Designing a nanobody against actinorhodin polyketide dimerase

The target is actinorhodin polyketide dimerase from Streptomyces coelicolor: MAADQGMLRDAMARVPAGVALVTAHDRGGVPHGFTASSFVSVSMEPPLALVCLARTANSFPVFDSCGEFAVSVLREDHTDLAMRFARKSADKFAGGEFVRTARGATVLDGAVAVVECTVHERYPAGDHIILLGEVQSVHVEEKGVPAVYVDRRFAALCSAAGACPSATGRGVPAHAG

The starting binder is a 121-residue nanobody: QLQLVETGGGLVKPGGSLRLSCVVSGFSISDDAIAWVRQAPGKELEWVSSINPKYGASYYEDSVKGRFTISTDNAKNTLYLQMSSLKPEDTAVYYCARNDFDNIDSGYYHWGQGTQVTVSS

Folding the sequences together gives this model.
Amino acid sequence: MAADQGMLRDAMARVPAGVALVTAHDRGGVPHGFTASSFVSVSMEPPLALVCLARTANSFPVFDSCGEFAVSVLREDHTDLAMRFARKSADKFAGGEFVRTARGATVLDGAVAVVECTVHERYPAGDHIILLGEVQSVHVEEKGVPAVYVDRRFAALCSAAGACPSATGRGVPAHAG
Amino acid sequence: QLQLVETGGGLVKPGGSLRLSCVVSGFSISDDAIAWVRQAPGKELEWVSSINPKYGASYYEDSVKGRFTISTDNAKNTLYLQMSSLKPEDTAVYYCARNDFDNIDSGYYHWGQGTQVTVSS
């Protein structure tokens, strides 16, 4: 472990975030994607949302040129899938969890929400870009517990009173992390 | 095991040229995106250029576009940055850098010791 990690990285790790898969197709129609903790609502009129993507992401060339992308918001039980999409050499779409929408996007079946976008703008942002999308379609599941990423870990989401949605399994010491 | 070693820096006059090299061990440069980043005195780390060798795609920060060229030699597992038309604003320590993850954590986890580029009139 490097002794010299950036203080900004440490501070940002302390910020709890939702977790999403961001997907798009290349020119050959092949799906690509990445895991993001940077999905943010921007505007209601027009309807805009953003994600951030590192310029060193292996999928960057696809997102640098795509006209459309989709965001699948992850459930708490999607930890392995989130890590699969985060790794550089993983076969991201191998598992059969993905479906095509009416607009042709590849999205996660069973996500807590799916947001399909056309690319509105791309903004250079240092070693990342900000990918700003105009929202074209939204699907929301009423049930399901969103994943949370904090302290470089996936965490269980509990109610404000401390009760966990899956208190029989997830809030118990068997899962530390 | 994973190492990145930068060479090729030096002192050059404005308008001059340098070629930086980064020899990589511990992974294959032909498969993963890799970047040049720089840090000028008293400034934050700045992305300069990246290459995705699998797609043959290269990207540049606006201020270096047209002056710098990123490339690889896959047989030598080496990344290059050809710099021309150098300006005093290009003075910095240059690093080659790689993330372990594809976008979930910010920042670079692996970089070399850096190589100093100084452009002075």
């Amino acid at each position: 472990m490097a002794a010299d990690q950036g203080m900004l990285r440490d501070a940002m790790a302390r910020v709890p975030a939702g977790v999403a898969l961001v997907t798009a197709h290349d020119r050959g129609g092949v799906p690509h994607g990445f895991t993001a903790s940077s999905f943010v609502s921007v505007s209601m009129e027009p309807p805009l949302a953003l994600v951030c993507l590192a310029r060193t992401a292996n999928s960057f060339p696809v997102f640098d040129s795509c006209g459309e992308f989709a965001v699948s918001v992850l459930r708490e039980d999607h930890t392995d899938l989130a890590m699969r999409f985060a790794r550089k050499s993983a076969d991201k779409f191998a598992g059969g969890e993905f479906v095509r929408t009416a607009r042709g996007a590849t999205v996660l079946d069973g996500a807590v929400a799916v947001v399909e976008c056309t690319v509105h703008e791309r903004y250079p942002a240092g070693d990342h870009i900000i990918l700003l999308g105009e929202v074209q379609s939204v699907h929301v599941e009423e049930k399901g517990v969103p994943a949370v990423y904090v302290d470089r870990r996936f965490a269980a989401l509990c109610s404000a009173a401390g009760a966990c949605p899956s208190a029989t399994g997830r809030g118990v010491p068997a899962h530390a992390g | 095991q994973l190492q990145l070693v930068e060479t090729g820096g030096g002192l050059v006059k404005p308008g001059g040229s340098l070629r930086l090299s980064c020899v990589v061990s511990g992974f294959s440069i032909s498969d993963d995106a890799i970047a040049w980043v720089r840090q000028a005195p008293g400034k934050e780390l700045e992305w300069v250029s990246s290459i995705n060798p699998k797609y043959g795609a290269s990207y540049y920060e606006d201020s270096v576009k047209g002056r710098f060229t990123i490339s690889t030699d896959n047989a030598k597992n080496t990344l290059y940055l050809q710099m021309s038309s150098l300006k005093p604003e290009d003075t910095a320590v240059y690093y080659c850098a790689r993330n372990d993850f594809d976008n979930i954590d910010s920042g670079y986890y692996h970089w070399g010791q850096g190589t100093q580029v100084t452009v002075s009139s």

The site centres on the target's Arg55–Asn58 loop and the following helix, which carries Phe60 and Pro61. The binder's CDR1 and CDR2 lie against this stretch, while its CDR3 also reaches target Phe34, Leu53, Ala86, Lys88 and Tyr149. Numbering is sequential along each chain rather than by an antibody scheme. All structures and binding outcomes here are computed, not measured.

1. Compare the Asn52→His/Ile104→Leu variant with the starting binder: which is predicted to bind more tightly? The variant, by a wide margin, and it becomes the current lead. In CDR2, Asn52 hydrogen-bonds to the backbone of target Asn58 and touches Pro61. Histidine instead bonds to the backbones of target Arg55 and Ala57 and rests against Asn58, Phe60 and Pro61. In CDR3, Leu104 keeps target Ala86 and Tyr149 and trades Thr35 for Val172. A ring that both bonds and packs plausibly suits this loop, though the two substitutions are not separated here.

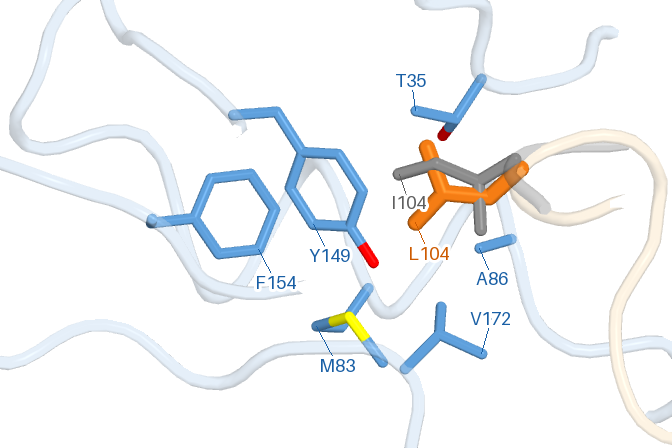
Ile104→Leu, with the old side chain gray, the new one orange and target residues including Thr35, Ala86, Tyr149 and Val172 blue. Only one of the repeated predictions is pictured each time, with dashes for its possible hydrogen bonds; the discussion ignores those that don't recur across predictions.

2. May I ask whether Phe101→Gly/Asp102→Glu is bad news for binding? Yes, the prediction is worse, and the lead stands. Glu102 keeps the aspartate's salt bridges to target Lys88 and Lys92 and adds a hydrogen bond to the Ser59 backbone. Glycine, however, gives up nearly all of the phenyl ring's packing against target Met83, Ala86, Arg87 and Val172, which is the likelier source of the loss.

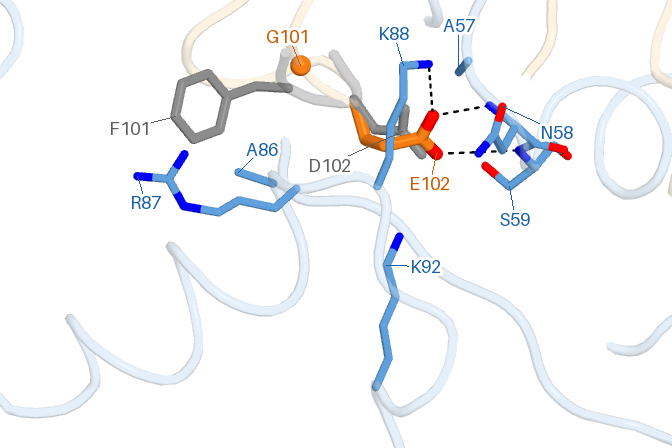
Phe101→Gly/Asp102→Glu beside target Asn58, Ser59, Ala86, Lys88 and Lys92.

3. If you tried Asn99→Gly/Asp100→Glu/Asp102→Glu, what would you anticipate? An improvement is predicted, and all three substitutions pass into the current lead. Gly99 gives up a hydrogen bond to target Thr56, and binder position 100 stays at the fringe. Glu102 loses the salt bridge to target Lys92 but keeps Lys88 and now bonds to both the backbone and side chain of Ser59. Glutamate's extra reach may be what helps, although glycine could also let CDR3 settle differently.

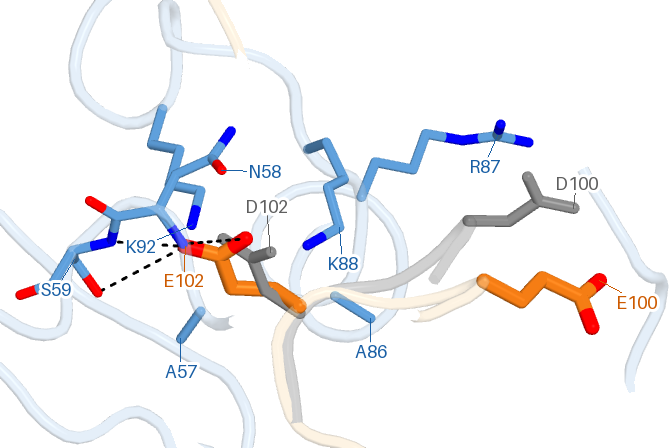
Asp100→Glu/Asp102→Glu with target Asn58, Ser59, Arg87, Lys88 and Lys92.

4. Set His52→Asp/Tyr55→Ser/Phe101→Met against the current lead: which should bind more tightly? The lead is predicted to, by far. The variant finds no reliable placement, so its contacts cannot be read. It removes three rings at once: His52 from the target loop, Tyr55 from target His32, Pro61 and Val62, and Phe101 from target Met83 and Ala86. No single substitution can be blamed.

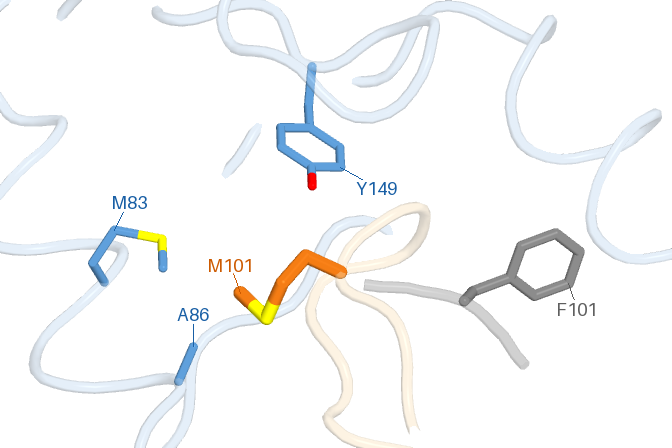
Phe101→Met near target Met83, Ala86 and Tyr149, with the old binder laid onto the new pose.

5. Is Asp31→Thr/Asn103→Asp bad news for the binder? Yes, computed binding weakens, and neither substitution is kept. Binder position 31 only grazes target Asn58 either way. Asn103 nestles against target Phe34 and Leu53 and hydrogen-bonds to the backbones of Cys52 and Ala54. Aspartate keeps the packing but exchanges the Cys52 bond for bonds to target His128 and the Leu53 backbone. An amide can donate hydrogen bonds where a carboxylate only accepts, which may matter here.

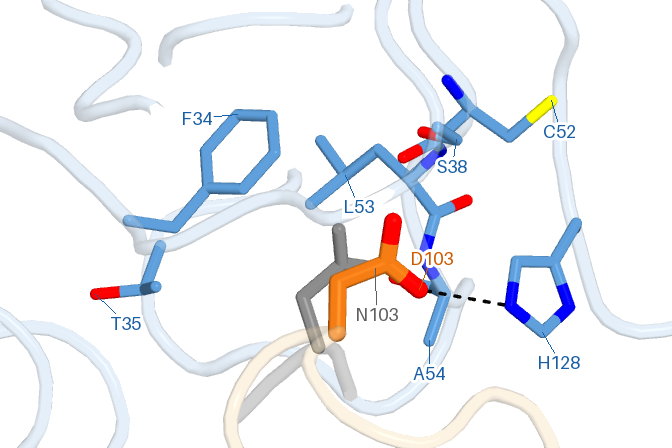
Asn103→Asp among target Phe34, Cys52, Leu53, Ala54 and His128.

6. What would you expect from Tyr55→Phe/Asn103→Asp/Tyr108→Gly? Essentially no change in predicted binding, so the lead stays. Phe55 keeps the tyrosine's packing without its hydrogen bond to target His32, Asp103 again trades target Cys52 for His128, and Gly108 loses contact with target Thr56. Binder Glu102 and Asp105 gain salt bridges to target Lys92 and Arg152, respectively. Gains and losses may be cancelling.

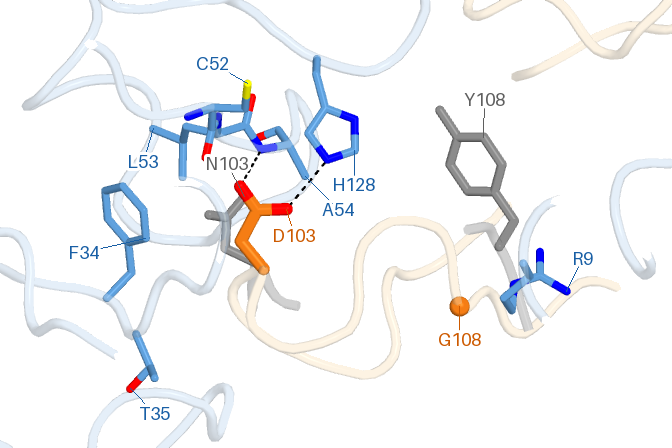
Asn103→Asp/Tyr108→Gly with target Arg9, Phe34, Cys52, Leu53 and His128.

7. Compare the Asn103→Ile variant with the current lead: which holds the target more tightly? The lead does, by a large computed margin. Isoleucine's side chain cannot make the asparagine's hydrogen bonds to target Cys52 and Ala54, and it lies instead against Thr35, Tyr149 and His175. The binder shifts, and its Phe101 leaves target Met83. A branched hydrocarbon seems poorly suited to a spot lined with polar backbone groups.

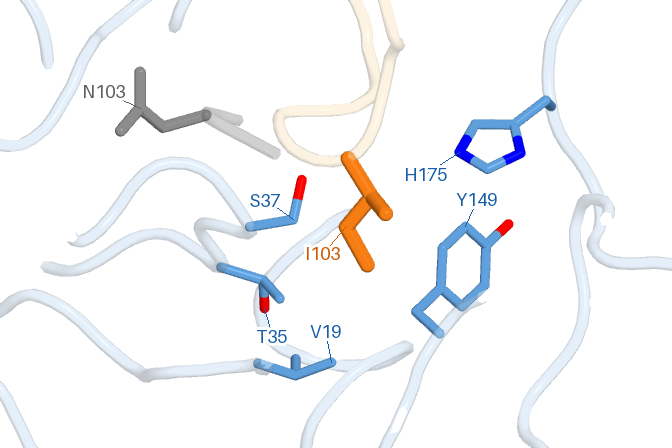
Asn103→Ile near target Thr35, Tyr149 and His175, with the old binder superimposed on the new pose.

8. Would Glu102→Thr be bad news for binding? Yes, the predicted loss is large, and the variant is dropped. Glutamate ties target Asn58, Ser59, Ala86 and Lys88 together through hydrogen bonds and a salt bridge, whereas threonine merely rests on Ala86. Binder His52 also loses its bond to target Arg55. Threonine is probably too short to span the two target loops, and it offers the lysine no opposite charge.

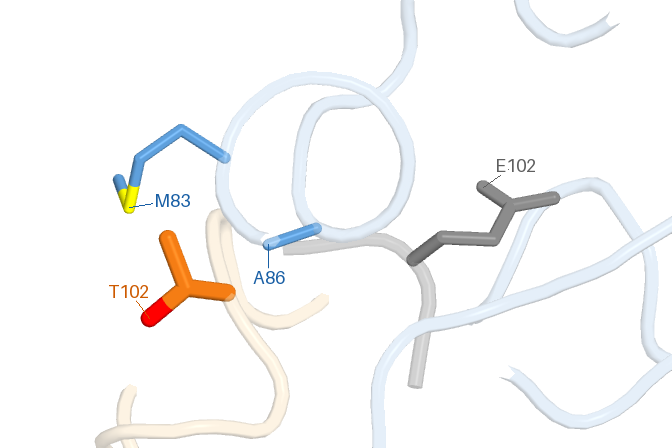
Glu102→Thr beside target Met83 and Ala86, with the old binder laid onto the new pose.

9. If you tried Asp31→Val, what outcome would you anticipate? Modelled binding is about the same, and the lead is retained. Either residue only brushes target Asn58. New contacts from binder Glu100 and Phe101 to the target's C-terminal stretch bring no evident benefit. This CDR1 position appears too peripheral for its charge to matter much.

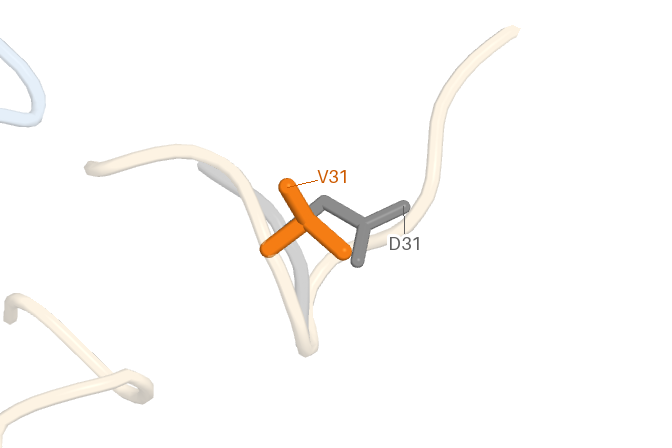
Asp31→Val, with no target residue close enough to be drawn.

10. Which should bind more tightly, the Ala33→Tyr/Gly99→Ser variant or the current lead? The prediction strongly favors the lead, and gives no trustworthy structure for the variant's complex. In the lead, Ala33 sits against target Thr56 and bonds through its backbone to Asn58, while Gly99 lies just within reach of Thr56. Larger side chains may crowd this spot, though neither substitution is tested alone.

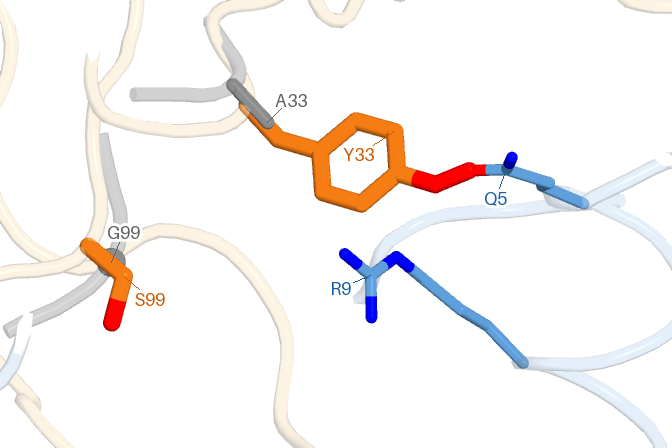
Ala33→Tyr/Gly99→Ser with target Gln5 and Arg9, the old binder overlaid on the new pose.

11. May I ask whether Asn103→Asp on its own is bad news? Yes, predicted binding declines, so asparagine stays. Aspartate bonds to target His128 but loses the Cys52 backbone bond and the packing on Phe34. As in both earlier Asp103 variants, binder Glu102 gains target Lys92 and loses its bond to the Ser59 backbone. The new polar contacts apparently do not make up for the neutral amide's fit.

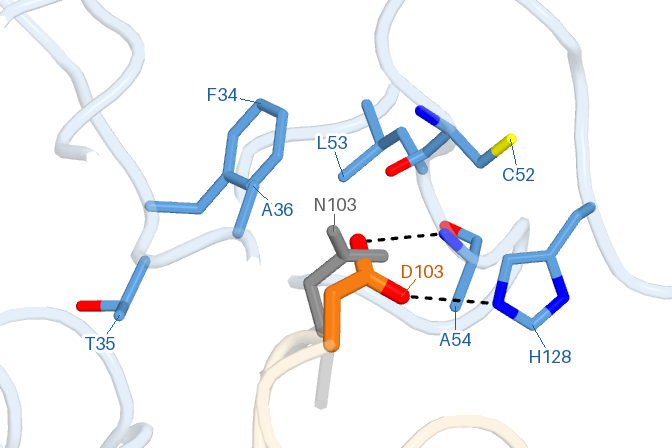
Asn103→Asp beside target Phe34, Cys52, Ala54 and His128.

12. What would you anticipate from Tyr108→His? Essentially no change is predicted, and the substitution is not carried forward. Tyrosine leans on target Thr56, while histidine leans on target Arg9. Elsewhere, binder Glu102 gains a salt bridge to target Lys92, and binder Glu44 nears the like-charged target Asp4. Together with the earlier glycine variant, this suggests a tolerant position.

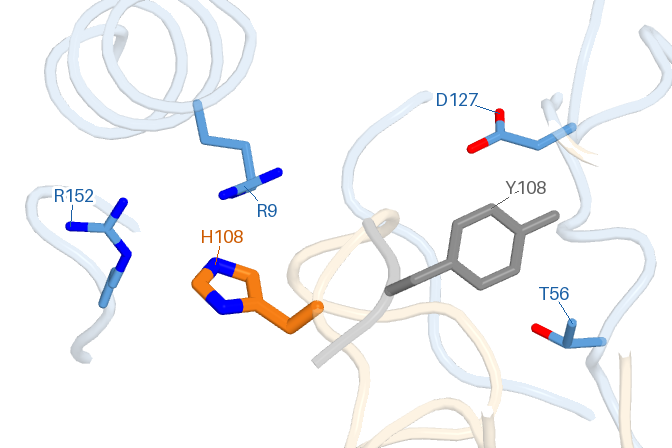
Tyr108→His with target Arg9, Thr56, Asp127 and Arg152.

13. Compare the Tyr55→Phe variant with the current lead: which binds more tightly? The variant, by a slight predicted margin, and it becomes the current lead. The hydrogen bond to target His32 disappears, while the ring still covers His32, Pro61 and Val62. Packing seems to be what counts on this largely nonpolar patch, where a hydroxyl may not repay the cost of shedding water.

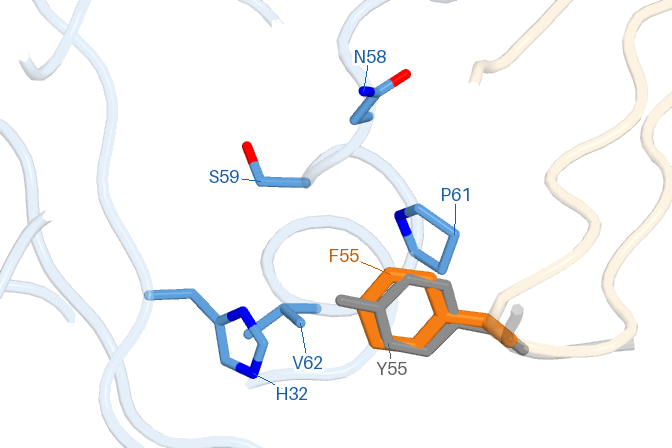
Tyr55→Phe against target His32, Pro61 and Val62.

14. Is His52→Asn/Phe55→Tyr bad news for binding? Yes, it is predicted to bind less well, and the lead stands. Asn52 bonds to the backbones of target Ala57 and Asn58 but loses the Arg55 bond and the packing on Asn58 and Phe60. Tyr55 regains its bond to target His32, and binder Glu102 loses its salt bridge to target Lys88. Since binder position 55 alone makes only a slight difference, His52 probably contributes too.

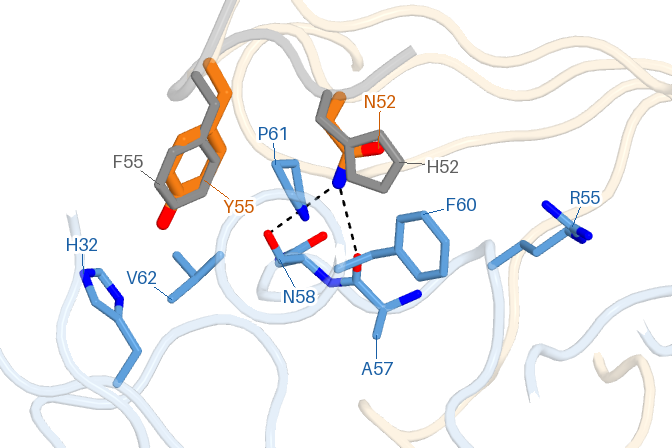
His52→Asn/Phe55→Tyr among target His32, Arg55, Ala57, Asn58, Phe60 and Pro61.

The best design carries Asn52→His/Tyr55→Phe/Asn99→Gly/Asp100→Glu/Asp102→Glu/Ile104→Leu. Its interface is modelled with confidence, and it is predicted to bind far better than the starting nanobody.

Its sequence is: QLQLVETGGGLVKPGGSLRLSCVVSGFSISDDAIAWVRQAPGKELEWVSSIHPKFGASYYEDSVKGRFTISTDNAKNTLYLQMSSLKPEDTAVYYCARGEFENLDSGYYHWGQGTQVTVSS

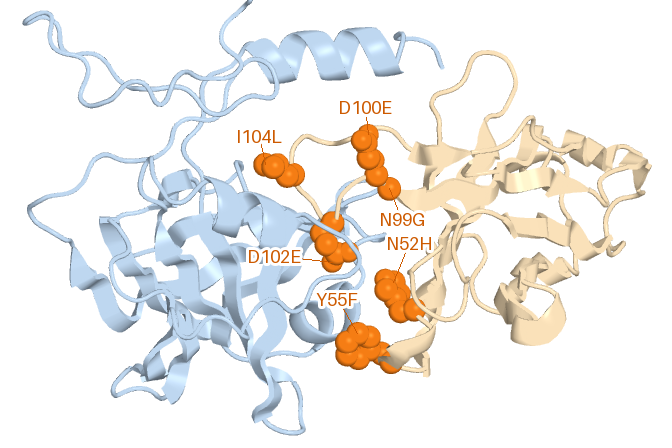
The whole final complex, with the target pale blue, the binder pale orange and the side chains that differ from the start as orange spheres.

What, then, does this target want from a binder? In CDR3, the predictions favor an acidic residue at 102, with glutamate reaching target Ser59 and Lys88, and a neutral asparagine at 103 to bond with the backbone of target Cys52 and Ala54. Hydrophobic Phe101 and Leu104 flank this pair. In CDR2, they favor histidine at 52 and, slightly, phenylalanine over tyrosine at 55, both around target Pro61. The evidence for binder positions 52, 101 and 104 comes only from combined substitutions, as does the case for keeping 33 and 99 small. Binder positions 31 and 108 look tolerant. The predictions argue against threonine at 102, isoleucine or aspartate at 103, stripping the rings from 52, 55 and 101, and adding bulk at 33 and 99.